Scientist: The target is the UPF0102 protein DCP55_06445 from a Chitinophagaceae bacterium: MTSHIETGKKGEMLAANWLSQQGYIVIYKNWRFGKLEIDLIALHNEFIHFIEVKTRTTTRCGGPELSVNYKKFIHFQRASQSFLALHKKYKWVQYDVVAVTLVPEQEPIVELFSDVYF

The starting design is a 90-residue minibinder: MSFNEVRREAARVAIELFEGMRDMSPEERKEYAERRLEEIKEEAAREIDDPEEAEVFYYLVAHFLKKLLRAFEVGTAEELLEKLERRRRE

Modelled complex:
Amino acid sequence: MTSHIETGKKGEMLAANWLSQQGYIVIYKNWRFGKLEIDLIALHNEFIHFIEVKTRTTTRCGGPELSVNYKKFIHFQRASQSFLALHKKYKWVQYDVVAVTLVPEQEPIVELFSDVYF
Amino acid sequence: MSFNEVRREAARVAIELFEGMRDMSPEERKEYAERRLEEIKEEAAREIDDPEEAEVFYYLVAHFLKKLLRAFEVGTAEELLEKLERRRRE
């Protein structure tokens, strides 16, 4: 039986591989700085992308991956500011969500939701 | 205010700032944007009672404006401006 941790790790691996196939350069997986965590950090078209990966086991349309709130934005903003302070060459920031749907015995579905706070 | 209400107001401010700098040189736009964003940060801290709301408002304005300015430099600002206009009207 796959645990939530193992399912999440599989989802992150699939998201990183899928992004690479789309021309993204994944530069960090599970980036940490103090209490700040980002699932994936990738470069694409001179933008540094801060990416949350959401793994689910249903094909439900819409929902929480498109939901935004103060807490999520503040966490992303604080993480991106810390990252940019450490890596001064990056100027342009984007916040994305990648949803990975894992249904047993079916091909995984990977969806990118670009710039979710814009 | 809700997050979407703050986002709507931030979009309004970012659009106004961007439209006011269209005729500036790239260097003038950069200097103007930096000065105005600093002023907005200070104004938000003084005028918005909830510190988290003030922080979110400021960073949304900054994020929207910086994306608009980058898109303007490469000739693709119309698409982003239309998206922000929808935010402002909603």

Where do they meet?

Colleague: The binder's third helix runs from target Tyr70, Phe73 and Ile74, past Tyr95, to Phe47 and Trp92. Its first helix also meets target Tyr70, and its fourth lies against target Phe118. All structures and binding outcomes here are computed predictions, not measurements.

Scientist: With phenylalanine in place of His63, in helix 3, how well does the binder bind?

Colleague: Probably better than before, by prediction. Histidine touches target Tyr95 and hydrogen-bonds to Asp115. Phenylalanine gives up that bond but reaches target Tyr117 and Phe118 as well as Tyr95, suggesting that this aromatic cluster prefers a nonpolar ring. This variant becomes the current lead.

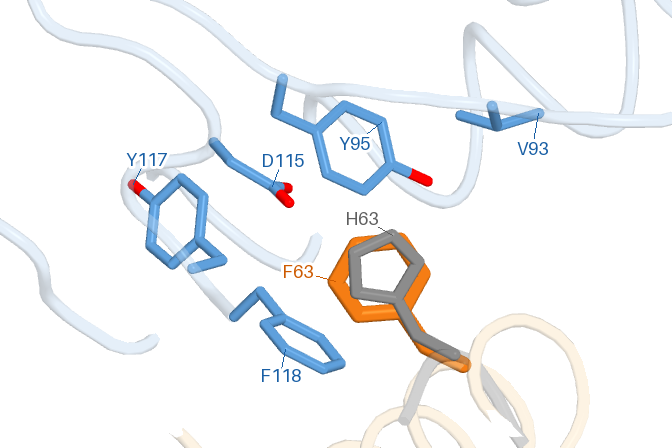
Phenylalanine (orange, new) in place of binder His63 (gray, old), with target residues including Tyr95, Asp115, Tyr117 and Phe118 in blue. Throughout, dashed lines are the polar contacts of just the one model drawn; a bond that most other predictions lack is treated as absent in the text.

Scientist: How would asparagine in place of binder Ser2 and glutamate in place of Arg7 change the interaction?

Colleague: They would weaken it greatly, the prediction says. In the current lead, Ser2 in the opening loop bonds through its backbone to target Tyr70, and Arg7 in helix 1 hydrogen-bonds to the backbone of target Val116. Glutamate cannot donate such a bond, but the variant has no reliable placement, so the cause is uncertain.

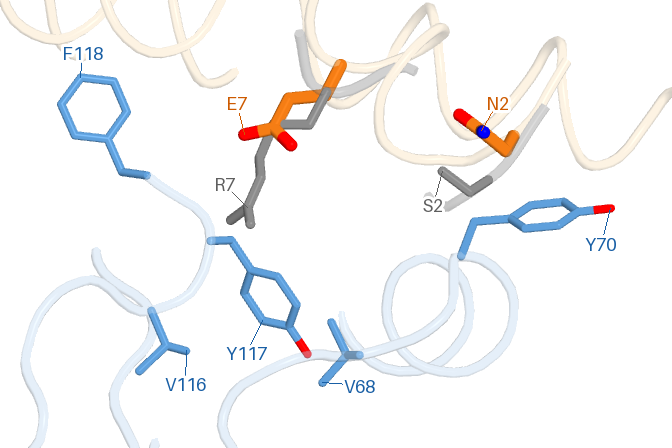
Glutamate in place of binder Arg7 and asparagine in place of Ser2, with target Tyr70 and Val116.

Scientist: What happens to binding if we go with threonine in place of binder Leu84, in helix 4?

Colleague: Predicted binding gets weaker. Leucine rests against target Phe118, whereas the shorter, more polar threonine only grazes it, and binder Lys83 also leaves that ring. A new hydrogen bond from binder Arg87 to the backbone of target Asp115 apparently cannot compensate.

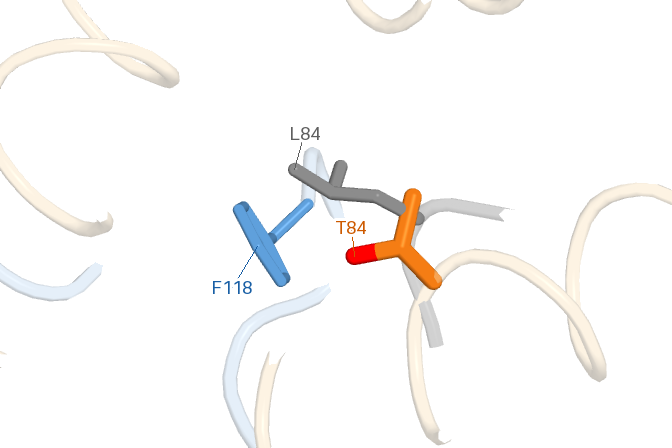
Threonine in place of binder Leu84, with target Phe118.

Scientist: With serine in place of Val56 and tyrosine in place of Phe64, both in helix 3, how does the binder fare?

Colleague: It is predicted to bind less well. Valine covers target Tyr70, Phe73 and Ile74, while serine keeps only Tyr70. The new tyrosine retains target Phe118 and adds a hydrogen bond to the Tyr117 backbone. Lost nonpolar contact may outweigh that bond, though the substitutions cannot be judged separately.

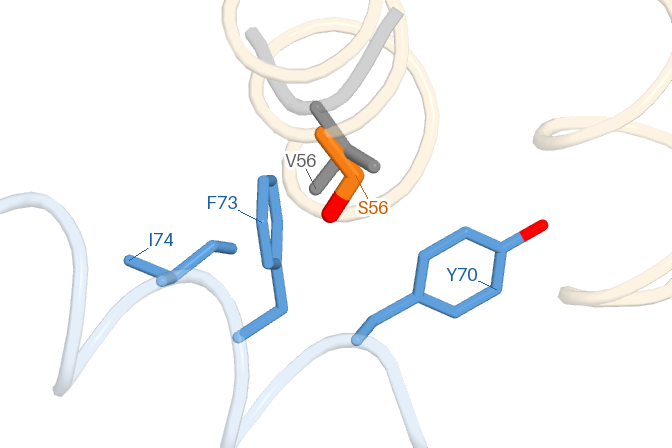
Serine in place of binder Val56, with target Tyr70, Phe73 and Ile74.

Scientist: How would arginine in place of binder Lys67 and valine in place of Leu80 change the interaction?

Colleague: They are predicted to strengthen it. In helix 3, arginine keeps lysine's salt bridge to target Asp115 and its contact with Phe118, and also reaches Phe47. In helix 4, valine touches target Phe118 as leucine does. Arginine's broad, flat tip may suit this mixed acidic and aromatic surface, but the credit belongs to the pair. Both join the current lead.

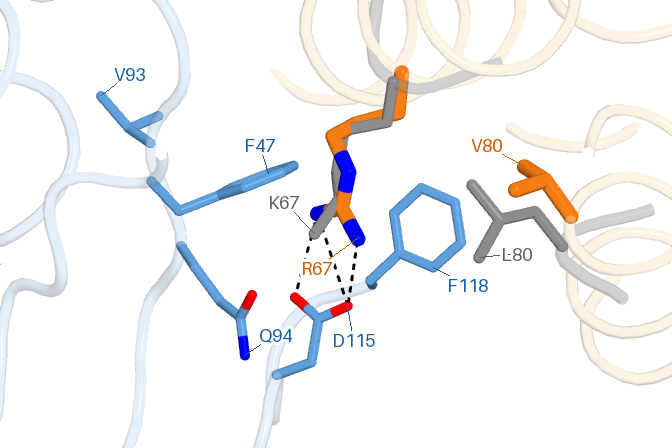
Arginine in place of binder Lys67 and valine in place of Leu80, with target Phe47, Asp115 and Phe118.

Scientist: What happens with glutamine in place of binder Arg7, leucine in place of Phe63 and lysine back in place of Arg67?

Colleague: Modelled binding gets weaker. Leucine keeps target Tyr95 and Tyr117 but misses Phe118, and lysine loses target Phe47. Glutamine bonds to the target backbone at Tyr117 instead of Val116. Reduced contact with the aromatic rings is a plausible cause.

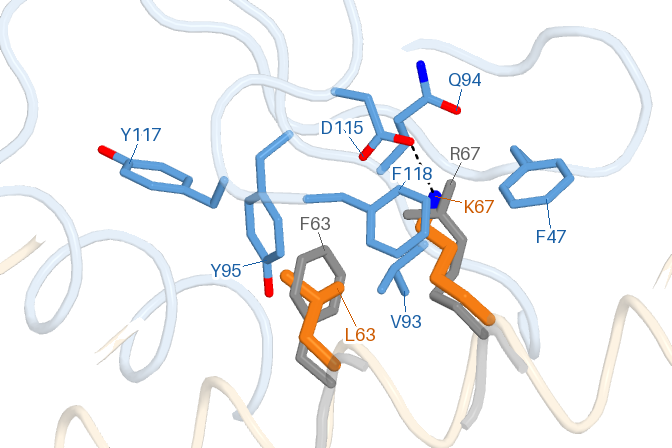
Lysine in place of binder Arg67 and leucine in place of Phe63, with target Phe47, Tyr95, Asp115 and Phe118.

Scientist: With arginine in place of Lys83, in helix 4, how well does the binder bind?

Colleague: About as well as before, by prediction. Either side chain forms a salt bridge with target Asp115 and lies against Phe118, so arginine seems to add nothing. The current lead keeps lysine.

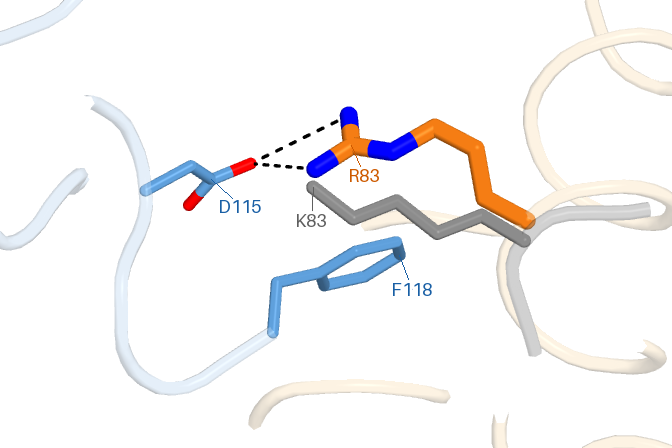
Arginine in place of binder Lys83, with target Asp115 and Phe118.

Scientist: How would valine in place of binder Phe64 change the interaction?

Colleague: It likely wouldn't change the predicted binding. Valine still reaches target Phe118, suggesting that a ring is unnecessary here, and binder Glu52 loses target Ile74 at no evident cost. The substitution is not carried forward.

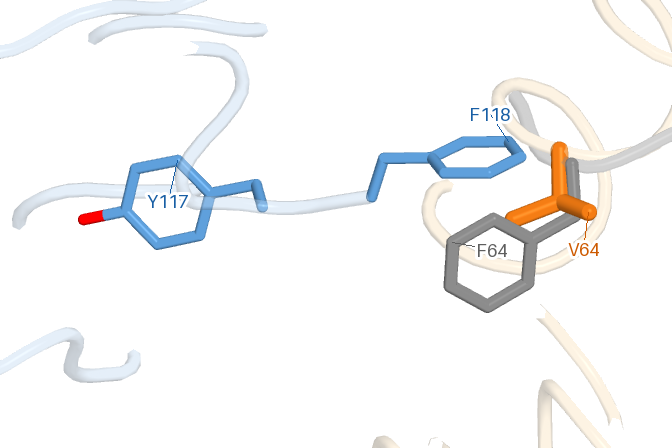
Valine in place of binder Phe64, with target Tyr117 and Phe118.

Scientist: What happens if we go with glutamate in place of binder Tyr59, in helix 3?

Colleague: Predicted binding improves. Tyrosine lies against target Phe73, Gln77 and Gln81, hydrogen-bonding to Gln81. Glutamate keeps Phe73 and Gln77, and bonds to Gln77 instead. A carboxylate is a good acceptor for a glutamine amide, which may explain the gain. This becomes the current lead.

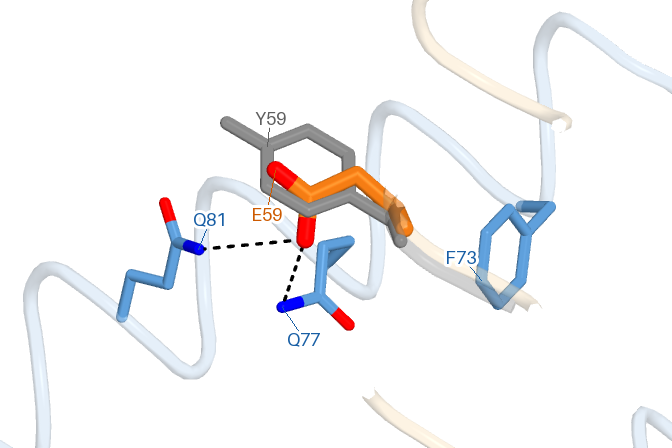
Glutamate in place of binder Tyr59, with target Phe73, Gln77 and Gln81.

Scientist: With isoleucine in place of Glu55, a turn earlier, how well does the binder bind?

Colleague: It is expected to bind about as well. Isoleucine preserves the contact with target Ile74 but loses the salt bridge to Arg78. That bridge may contribute little, or a more hydrophobic contact may offset its loss. Glutamate stays.

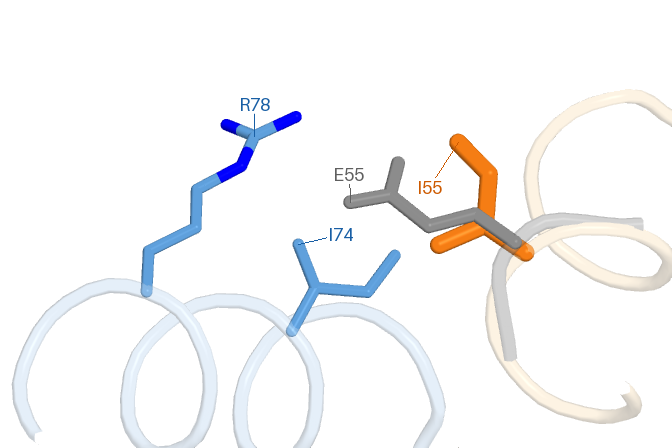
Isoleucine in place of binder Glu55, with target Ile74 and Arg78.

Scientist: How would arginine in place of binder Glu38 change the interaction?

Colleague: It likely wouldn't, according to the prediction. This position is in helix 2, and neither side chain makes a lasting contact with the target, which probably explains why reversing the charge is tolerated. The current lead stands.

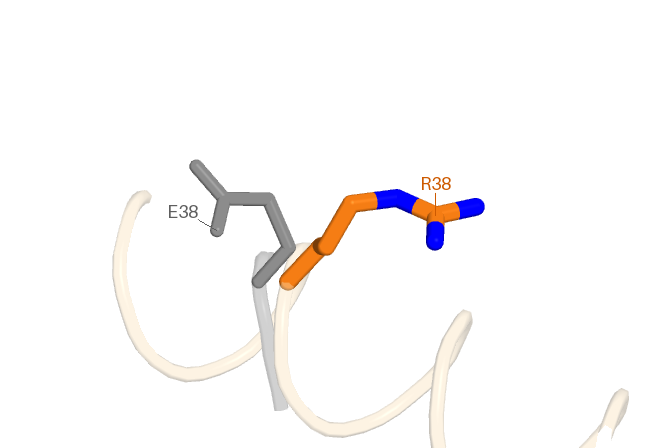
Arginine in place of binder Glu38, with no target residue near enough to draw.

Scientist: What happens with tyrosine in place of binder Arg7 and arginine in place of Leu60, in helix 3?

Colleague: Computed binding gets much weaker. Tyrosine trades the bond to target Val116 for contact with Phe118. Arginine keeps leucine's contact with target Phe73 and bonds to the Tyr117 backbone, but binder Phe3 loses target Asn69, Phe73 and Tyr117. Together the substitutions may dislodge that ring.

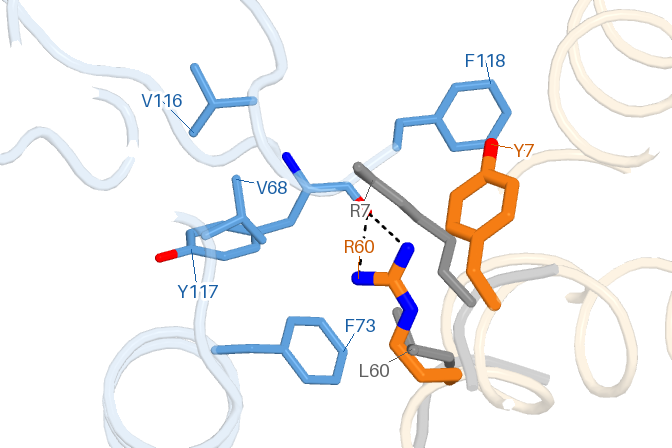
Arginine in place of binder Leu60 and tyrosine in place of Arg7, with target Phe73, Val116, Tyr117 and Phe118.

Scientist: With methionine in place of Ser2 and histidine in place of Val56, how well does the binder bind?

Colleague: Far less well, by prediction. Methionine loses serine's faint contact with target Tyr70, and histidine keeps target Tyr70 and Ile74 but loses Phe73. Binder Met1, Glu52 and Glu53 also lose their interactions with target Tyr70, so the bulkier pair may disturb the fit around it.

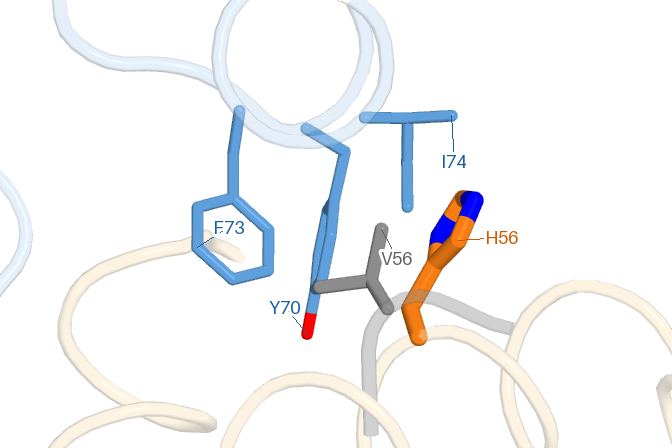
Histidine in place of binder Val56, with target Tyr70, Phe73 and Ile74.

Scientist: How would glutamate in place of binder Asn4, glycine in place of Ala71 and leucine in place of Lys83 change the interaction?

Colleague: They would strengthen it, the prediction says. Their own contacts hardly explain why: position 4 still brushes target Val68, position 71 in helix 3 has no consistent partner, and position 83 still meets target Phe118, which leucine may suit better. Elsewhere, binder Glu59 gains target Ile74, binder Arg67 bonds to the backbone of target Val93, and binder Glu73 forms a salt bridge with target Lys91. Some packing is lost, including binder Val56 against target Phe73 and binder Val80 against target Phe118. All three substitutions enter the current lead.

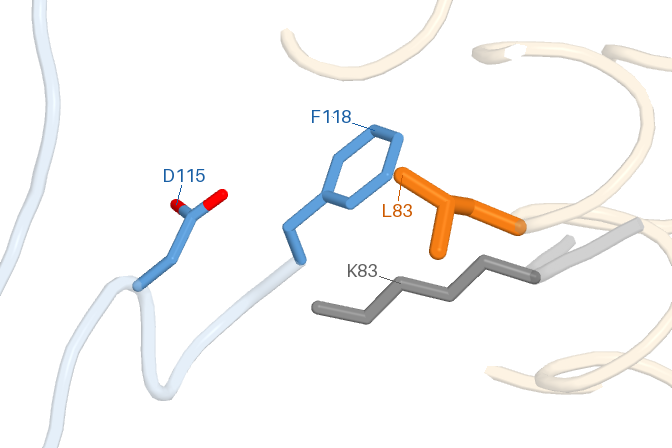
Leucine in place of binder Lys83, with target Asp115 and Phe118.

Scientist: What happens with glutamine in place of binder Arg7, leucine in place of Phe63 and valine in place of Arg70?

Colleague: Predicted binding gets much weaker. Glutamine again shifts its bond from target Val116 to Tyr117, and leucine loses target Phe73 and Phe118. Valine, late in helix 3, keeps target Trp92 but loses Phe47 and the salt bridge to Glu46. These losses may add up.

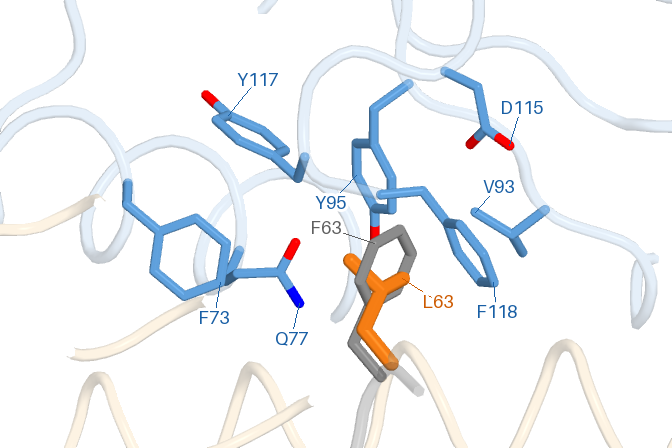
Leucine in place of binder Phe63, with target Phe73, Tyr95, Tyr117 and Phe118.

Scientist: With aspartate in place of Glu4, in helix 1, how well does the binder bind?

Colleague: Probably about as well, as modelled. Both acids only skim target Val68. Binder Arg70 loses its salt bridge to target Glu46, hinting that this bridge is dispensable. The current lead keeps glutamate.

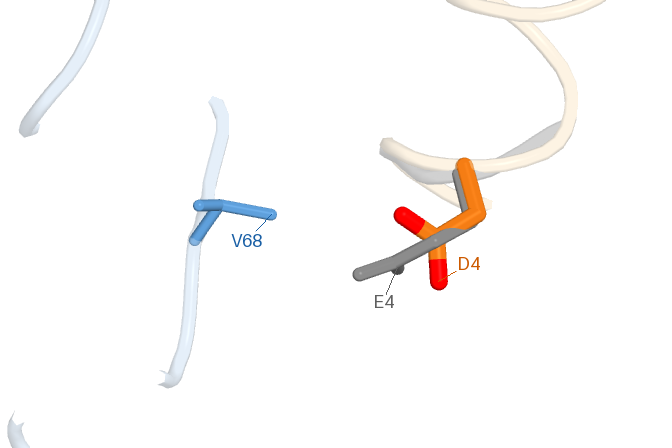
Aspartate in place of binder Glu4, with target Val68.

Scientist: How would asparagine in place of binder Phe63 change the interaction?

Colleague: It is predicted to weaken it. Asparagine keeps target Phe118 and hydrogen-bonds to Gln77, but loses Phe73, Tyr95 and Tyr117. Binder Arg7 also loses its bond to target Val116. A small polar amide seems a poor filling for this aromatic cluster.

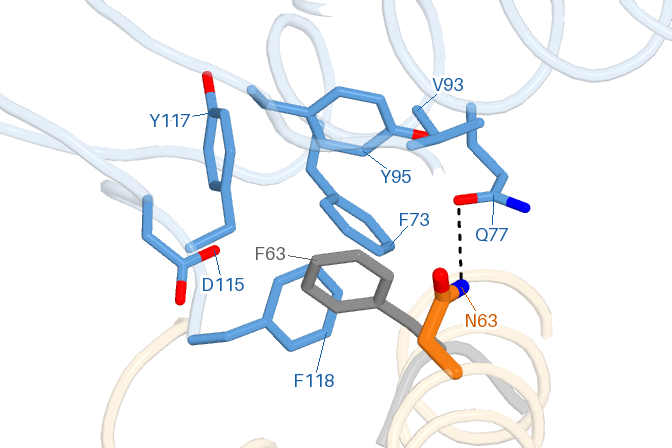
Asparagine in place of binder Phe63, with target Phe73, Gln77, Tyr95, Tyr117 and Phe118.

Scientist: What happens with methionine in place of binder Phe3, phenylalanine in place of Arg7 and lysine in place of Leu60?

Colleague: Predicted binding gets far weaker. In the current lead, Phe3 in helix 1 nestles among target Val68, Asn69, Tyr70, Phe73 and Tyr117, while binder Arg7 bonds to target Val116 and binder Leu60 meets target Phe73. Removing that ring and adding charge nearby could spoil the patch, but the variant's placement is too uncertain to show new contacts.

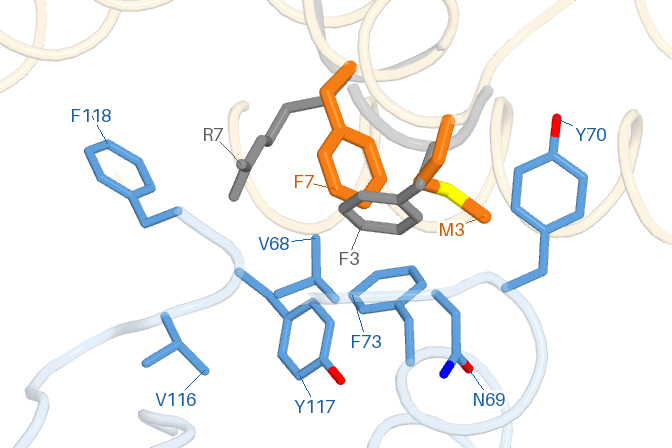
Methionine in place of binder Phe3 and phenylalanine in place of Arg7, overlaid on the current lead's pose, with target Tyr70, Phe73, Val116 and Tyr117.

Scientist: Which design is best overall?

Colleague: The one carrying Glu4, Glu59, Phe63, Arg67, Gly71, Val80 and Leu83. It is predicted to bind far better than the start, with a confidently modelled interface: MSFEEVRREAARVAIELFEGMRDMSPEERKEYAERRLEEIKEEAAREIDDPEEAEVFYELVAFFLKRLLRGFEVGTAEEVLELLERRRRE

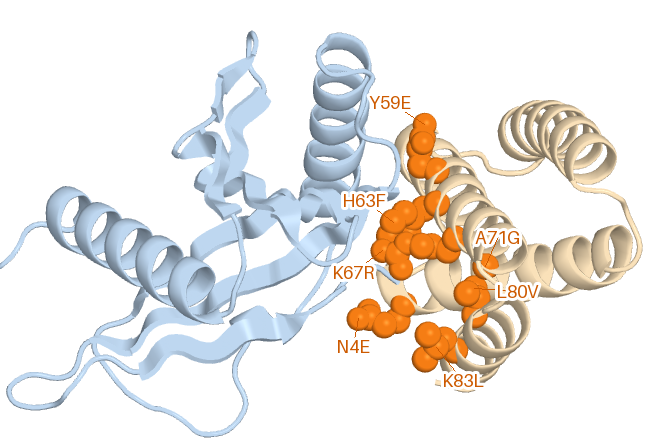
The final complex, with the target pale blue, the binder pale orange and side chains that differ from the start as orange spheres.

Scientist: So what does this target want from a binder?

Colleague: The predictions favor nonpolar cover for its aromatic rings, with polar partners alongside. Single substitutions support phenylalanine at binder position 63 within the aromatic cluster, leucine at 84 against target Phe118, and glutamate at 59 facing target Gln77. Combined substitutions suggest, less firmly, keeping binder Phe3, Val56 and Leu60 around target Tyr70 and Phe73, binder Arg7 at the target backbone, binder Arg67 between target Asp115 and Phe47, and binder Leu83 beside target Phe118.

Binder positions 4, 38, 55 and 64 tolerate the single substitutions tried. The predictions argue against small polar residues at 63 or 84 and, more tentatively, against polar residues at 56, positive charge at 60 or replacing Arg7.